The target is a lineage-specific thermal regulator protein from Planctomycetota: MSGFDADLWRGSLEMMVLSALADGPKYGYLIQARLKESSGEKLSLQAGTLYPILHRLEASKLVKARWDEGTGRRRKWYELTAAGRKQLTHQVREWHSFVECIRGVLGSAFEPGMNPA

Our starting binder is an antibody Fv: VH: EVQLQESGPSLVKPSQTLSLTCSVTGDSRNLYSWSWIRKFPGNKLEYMGYIHKTGKTNYHPSLKSRISITRDTSKNQYYLQLNSVTTEDTATYYCASLWQGVWGAGTTVTVSS VL: DIVLTQSPATLSVTPGDSVSLSCRASQSVNELLHWYQQKSHESPRLLIKYADILESGIPSRFSGSGSGTDFTLSINSVETEDFGMYFCQQLESTPYTFGGGTKLEIK

Backbone model:
């Protein structure tokens, strides 16, 4: 994971992978490309991190997968299930609540460029 | 269902600042960055820079000293400023979301005295 | 900068012919390569995204292949509306770059 401190990203990786699938099916490299694009090139999720997440999501039935041959190569395409979309919505709401909690605790220190009080 | 449209002057004098606007209409929820590209006489395309929805910018190194890309998110508009233009800046200017391959119609700018 | 070299510069064909257009990158762009068609006085039209994915609404006679440095756009049975300019574009690294183009023209 590059671009940010890994500890800041660790708790959000499942939500990010689910969100990358929100606009349609993708195979693994396209999930990586979507995350790179949507983060302004700050997030480069490596395959060694991505595929264990996809395996767990498939096992939990939050995504489903199918094999397809594009231009002669077999690639595993992933798609959100109805349960996956519900989980994404839930995790986004949880994240908003968490951010508001942290904003309250940090007070004026939450504003960029301000010294901690 | 998303449309990009460039607007601005068609004629600019040398040494002046070229200012263009990209107006985005329709469903832009899948667009994350907005780029300016120009096409010179002779069909050469040049990426000029982008602005990301986070506010991050990237500029082509050859233009870095004279380019500025800004936005007004409330108007869903994106702006190009190119300072100190010369006749070599004569081109058709496009705004685009390059990751989605969505382009505006383009606007031709001539730099001439 | 990643240089994209397209060949040939011009292809003269008869409708019904099948053709292949080449785009070669000076270093790997993985699969982050788009193909566009641009006709005179029109904006570029996305044909193929990410090397080999056909854009919605594009006829199935178009296809893309390749990864890394060597990419091909294929048109099976060229139709009269297919004549125009074709160019590739990479998104692997900034500054993003474009190929010099291939002009597809009637023989």
């Amino acid at each position: 994971m590059s671009g940010f401190d890994a500890d800041l990203w660790r708790g959000s990786l499942e939500m990010m992978v689910l969100s990358a699938l929100a606009d349609g099916p993708k195979y693994g490299y396209l999930i990586q490309a979507r995350l790179k694009e949507s983060s302004g090139e700050k997030l480069s999720l490596q395959a060694g991190t991505l595929y264990p997440i996809l395996h767990r999501l498939e096992a939990s039935k939050l995504v489903k997968a199918r094999w397809d041959e594009g231009t002669g190569r077999r690639r595993k395409w992933y798609e959100l299930t109805a349960a996956g979309r519900k989980q994404l919505t839930h995790q986004v709401r949880e994240w908003h609540s968490f951010v508001e909690c942290i904003r309250g605790v940090l007070g004026s220190a939450f504003e960029p460029g301000m010294n901690p009080a | 269902e998303v449309q990009l449209q460039e607007s601005g002057p068609s004629l600019v004098k040398p040494s002046q600042t070229l200012s263009l606007t990209c107006s985005v209409t329709g469903d832009s929820r899948n667009l994350y960055s907005w780029s300016w590209i120009r096409k010179f006489p002779g069909n050469k395309l040049e990426y000029m820079g982008y602005i990301h929805k986070t506010g991050k910018t990237n500029y082509h190194p050859s233009l870095k000293s004279r380019i500025s890309i800004t936005r007004d998110t409330s108007k869903n508009q994106y702006y190009l400023q190119l300072n100190s233009v010369t006749t070599e800046d004569t081109a058709t200017y496009y705004c685009a979301s390059l990751w989605q391959g969505v382009w505006g119609a383009g606007t031709t700018v001539t730099v001439s005295s | 900068d990643i240089v994209l070299t397209q060949s040939p510069a011009t292809l003269s064909v008869t409708p019904g012919d099948s053709v292949s257009l080449s785009c070669r990158a000076s270093q790997s762009v993985n699969e982050l390569l788009h193909w566009y068609q641009q006709k005179s006085h029109e904006s570029p039209r996305l044909l193929i995204k990410y090397a080999d994915i056909l854009e919605s609404g594009i006829p199935s006679r178009f296809s893309g292949s390749g990864s890394g440095t060597d990419f091909t756009l294929s048109i099976n049975s060229v139709e009269t509306e297919d004549f125009g300019m074709y160019f590739c574009q990479q998104l692997e690294s900034t500054p993003y770059t474009f190929g010099g183009g291939t002009k597809l023209e009637i023989k």

The site centres on a helical stretch of the target from Y29 to S39, flanked by loops carrying Y27, G40 to K42, R73 and R75, and a strand carrying W77. Binder residues are always marked VH or VL, numbered sequentially along each chain; unmarked residues are the target's. Every structure and binding effect here is computed, and none is measured.

We begin with two mutations in VL: I to L at position 53, which rests against L30, and E to P at position 92, whose backbone hydrogen-bonds to K36. This variant is expected to bind on par with the starting design, so we keep the original. The leucine lies against W77 and the proline loses touch with the target, suggesting that the backbone bond is dispensable.

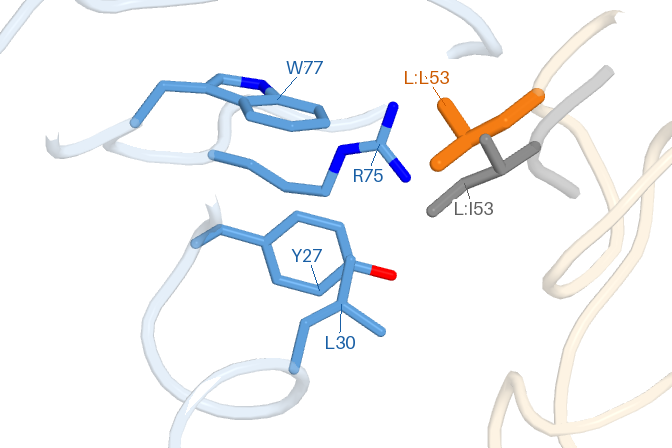
I to L at VL position 53 near target Y27, L30, R75 and W77, with the old side chain gray, the new one orange and the target's residues blue. Each close-up shows one of several predicted models, with close polar atoms joined by dashes; some don't hold up in repeat predictions, and the text doesn't count them.

Next comes D to K at VL position 52, which forms a salt bridge with R75. What follows for predicted binding is impairment. The lysine reaches Y27, D68 and W77, but the pose shifts and VH Q100 loses its hydrogen bond to E37. A new salt bridge to D68 apparently cannot make up for this.

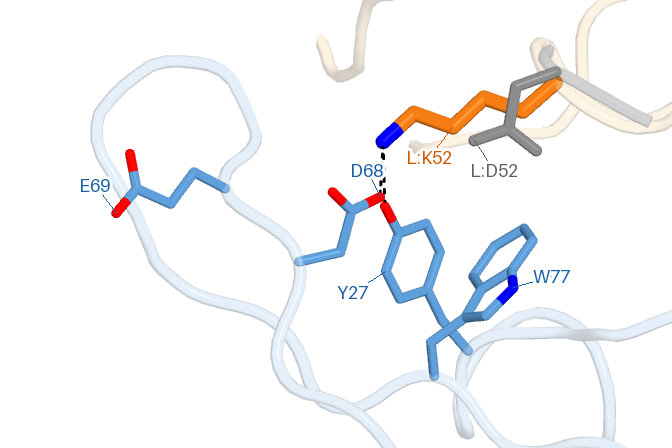
D to K at VL position 52 near Y27, D68, E69 and W77, with the old binder overlaid on the new pose.

Now take Y to F at VH position 32, which lies along R34, E37 and S38, with T to I at VL position 94, which grazes E41. Relative to the best design so far, the modelled interaction is neither stronger nor weaker, and we keep neither mutation. The isoleucine leans on E41, while phenylalanine holds the tyrosine's contacts, so the ring probably matters more than its hydroxyl.

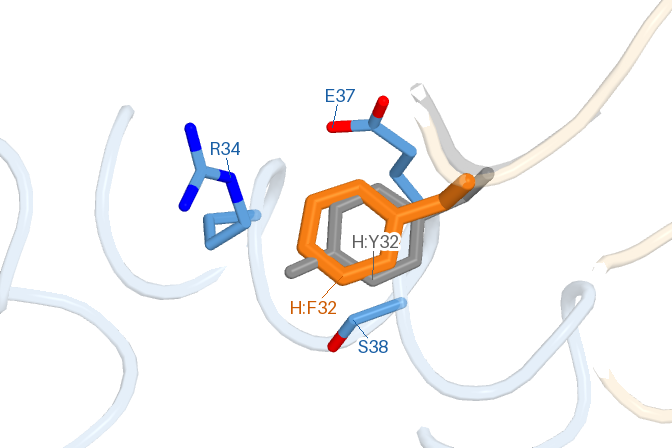
Y to F at VH position 32, beside R34, E37 and S38.

Then we try L to V at VL position 32, which sits against Y29. Put simply, this binder is predicted to stick far less tightly. No reliable pose emerges, so we can only suspect that the shorter, branched valine fits less well against the ring.

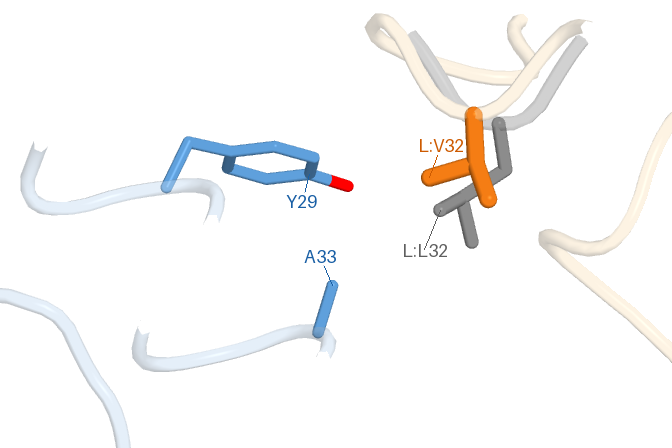
L to V at VL position 32, with Y29 and A33.

The next design has Y to G at VL position 50, which covers L30, and Y to F at VL position 96, which hydrogen-bonds to E41. When these are introduced, the predicted complex is weaker. Glycine only brushes Y29, and phenylalanine touches E41 without bonding, although VH Y50 picks up that bond. Lost cover over the hydrophobic L30 is one plausible cost.

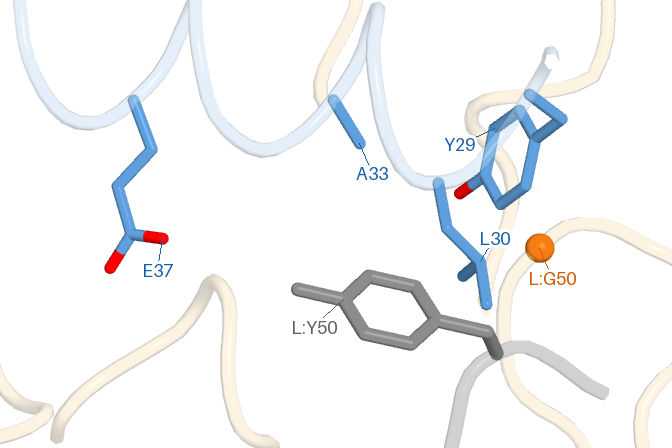
Y to G at VL position 50, with Y29, L30, A33 and E37.

We stay in VL for Y to S at position 50, over L30, and D to H at position 52, the partner of R75. This pair is predicted to impair binding. Serine hardly reaches L30, while histidine hydrogen-bonds to Y27 and lies against R75 and W77. Losing either the ring or the acid could be responsible.

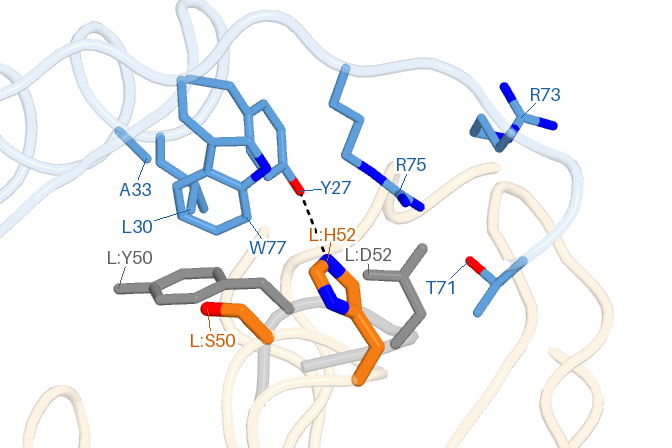
Y to S at VL position 50 and D to H at VL position 52, near Y27, L30, R75 and W77.

Consider L to E at VL position 32 and Y to N at VL position 50, the neighbours of Y29 and L30 respectively. This variant is expected to bind much more weakly than the best design so far. It has no trustworthy pose to inspect, but a charge and a small amide seem poor matches for a hydrophobic patch.

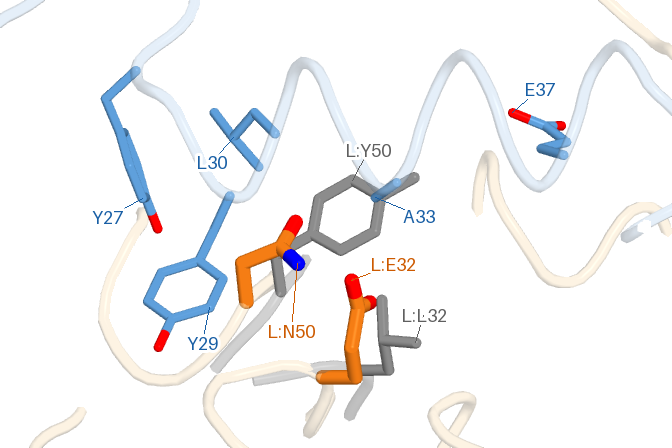
L to E at VL position 32 and Y to N at VL position 50, near Y27, Y29, L30, A33 and E37.

Now the binder is changed by N to T at VH position 30, which hydrogen-bonds to R34, and I to Y at VL position 53, next to L30. Binding is expected to suffer. Threonine merely skims D23, R34 and E37, and tyrosine settles against W77. The missing hydrogen bond may matter, though we cannot separate the mutations.

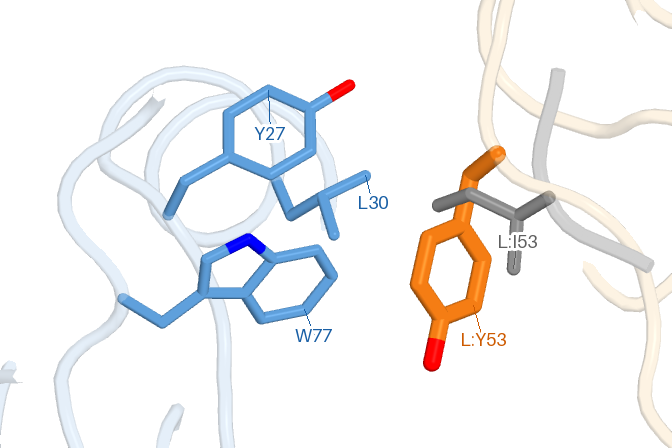
I to Y at VL position 53, with Y27, L30 and W77.

Here we combine Y to F at VH position 32, along R34, E37 and S38, with L to V at VL position 32, against Y29. Relative to the best design so far, the modelled interaction is weaker. Both replacements keep those contacts, though VH W99 lets go of A33. Given its result alone, valine is the likelier culprit, but the contacts do not explain the milder loss here.

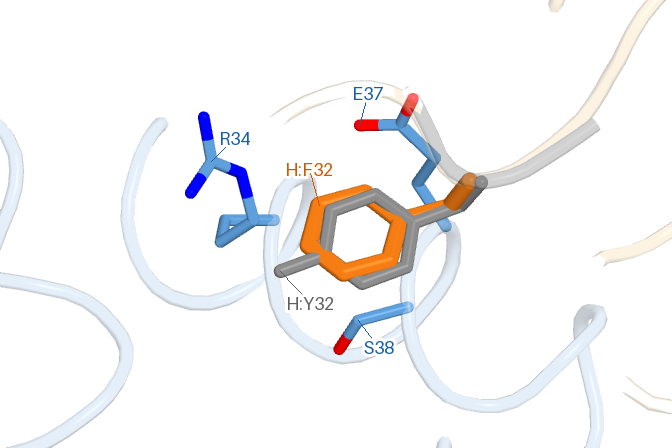
Y to F at VH position 32, alongside R34, E37 and S38.

Next, in VL, come N to E at position 30, which touches Y29, and Y to R at position 96, which hydrogen-bonds to E41. Simply put, this binder is predicted to stick more tightly, and it becomes the best design so far. Glutamate adds a hydrogen bond to Y29, and arginine makes a salt bridge with E41. Either could help, since an acid suits a tyrosine hydroxyl and a base suits a carboxylate.

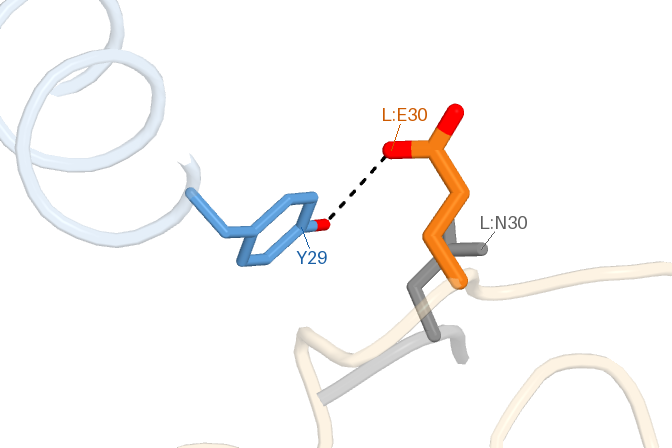
N to E at VL position 30, beside Y29.

On that background we make W to E at VH position 99, which spans A33, K36, E37 and E41, and T to I at VL position 94, which has no lasting contact. With these introduced, the computed complex is far weaker. The pose changes, and neither replacement holds on to the target. Since that isoleucine was tolerated earlier, suspicion falls on swapping a broad ring for an acid near E37 and E41.

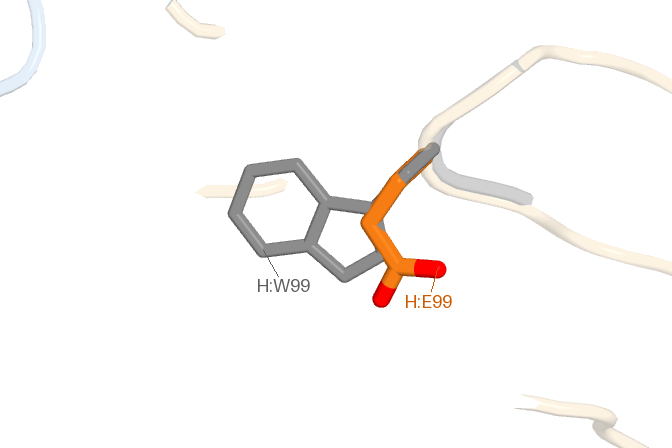
W to E at VH position 99, with the old binder overlaid on the new pose and no target residue close enough to draw.

Now we try K to Q at VH position 56, which hydrogen-bonds to the backbone of G40. This mutation is predicted to improve binding, and we carry it forward. Glutamine only grazes G40 and K42, so the contacts offer little explanation; removing a positive charge near K42 may relieve repulsion.

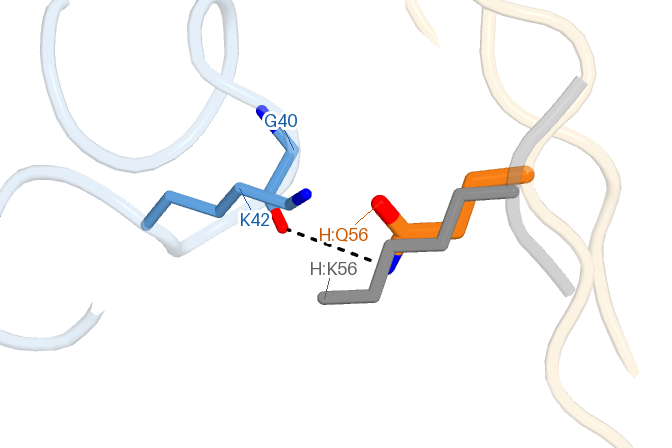
K to Q at VH position 56, with G40 and K42.

Back in VL, we make I to M at position 53, now against Y27 and L30, and L to I at position 91, which brushes K36. This variant is expected to bind far more weakly than the best design so far. Methionine keeps only L30, and isoleucine makes no lasting contact. Such small changes do not account for so large a loss.

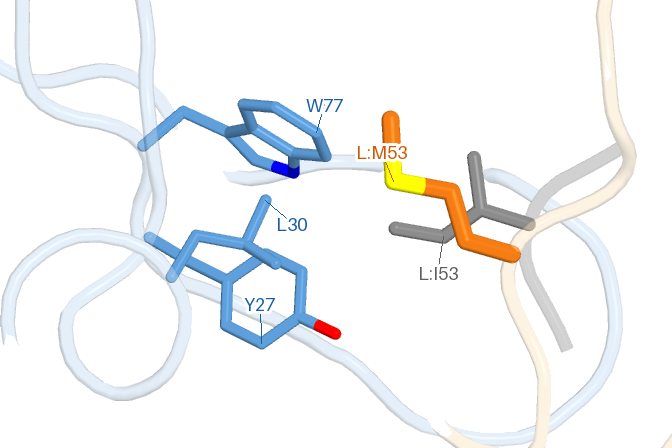
I to M at VL position 53, with Y27, L30 and W77.

The binder is next changed by S to Y at VH position 33, which does not engage the target, and E to R at VL position 31, which touches Y29, bonds to it through the backbone and forms a salt bridge with R73. The predicted result is enhanced binding, so both mutations stay. Tyrosine lies against E37 and E41 and hydrogen-bonds to E41, while VH Q56 now bonds to K42. Arginine keeps the Y29 contacts but gives up the salt bridge and sits near the like-charged R75. The tyrosine looks the likelier benefit, though it is never tested alone.

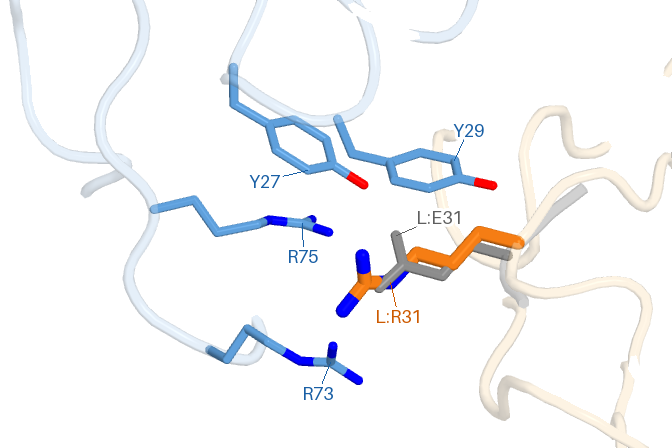
E to R at VL position 31, with Y27, Y29, R73 and R75.

Then come I to L at VL position 53, currently against W77, and L to F at VL position 91, just within reach of E41. Relative to the best design so far, the modelled interaction is about the same, and we adopt neither. Leucine touches Y27, L30 and W77, while phenylalanine stays off the target. VH N30 loses its bonds to R34, so gains and losses may cancel.

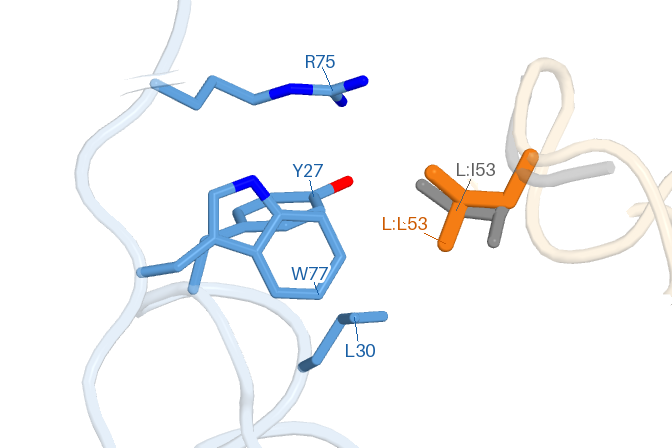
I to L at VL position 53, with Y27, L30, R75 and W77.

We turn to R to Y at VL position 31, which lies near R75 and bonds to Y29 through its backbone, and L to F at VL position 32, also against Y29. Put simply, this binder is expected to stick less tightly. Tyrosine touches Y29 and hydrogen-bonds to R73, but phenylalanine moves over to A33 and K36, and VL E30 loses Y29. The two rings may disturb the fit around that residue.

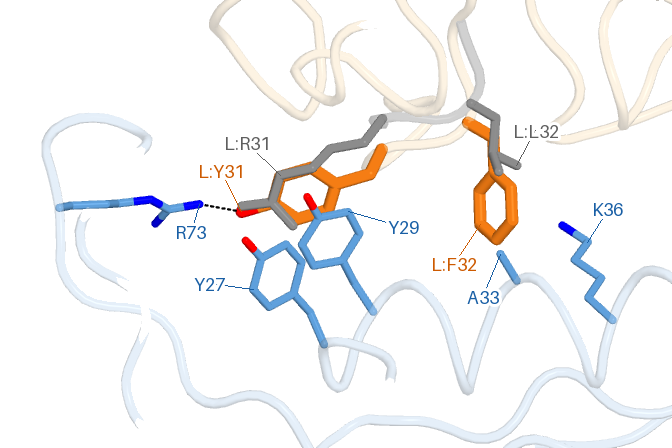
R to Y at VL position 31 and L to F at VL position 32, near Y27, Y29, A33, K36 and R73.

The best design overall carries VH Y33 and Q56 with VL E30, R31 and R96. Its interface is modelled with confidence, and it is predicted to bind far better than the start: VH: EVQLQESGPSLVKPSQTLSLTCSVTGDSRNLYYWSWIRKFPGNKLEYMGYIHKTGQTNYHPSLKSRISITRDTSKNQYYLQLNSVTTEDTATYYCASLWQGVWGAGTTVTVSS VL: DIVLTQSPATLSVTPGDSVSLSCRASQSVERLLHWYQQKSHESPRLLIKYADILESGIPSRFSGSGSGTDFTLSINSVETEDFGMYFCQQLESTPRTFGGGTKLEIK

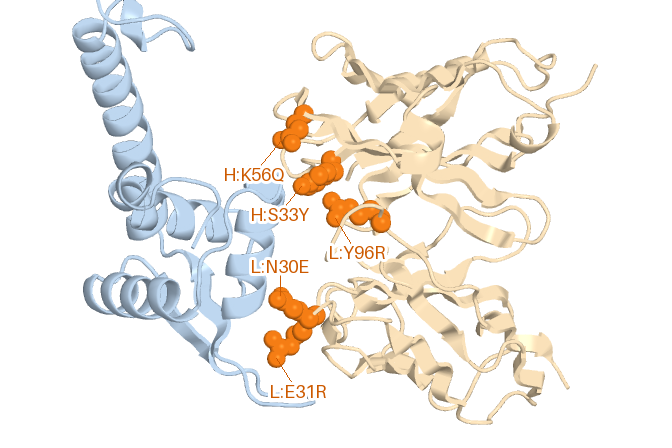
The final complex, with the target pale blue, the binder pale orange and the side chains that differ from the start as orange spheres.

So what does this target want? The predictions favor hydrophobic and aromatic cover along the helix: leucine at VL 32 against Y29, tyrosine at VL 50 over L30, tryptophan at VH 99 across K36, E37 and E41, and an aromatic ring at VH 32. Isoleucine or leucine serves at VL 53.

Around that core they favor matched polar partners: aspartate at VL 52 for R75, asparagine at VH 30 for R34, and neutral glutamine at VH 56 beside K42. Glutamate at VL 30 suits Y29, while arginine at VL 96 and tyrosine at VH 33 suit E41, although these three were only tested in paired mutations.

They argue against shrinking or charging the hydrophobic core, reversing the charge at VL 52, and disturbing the fit around Y29.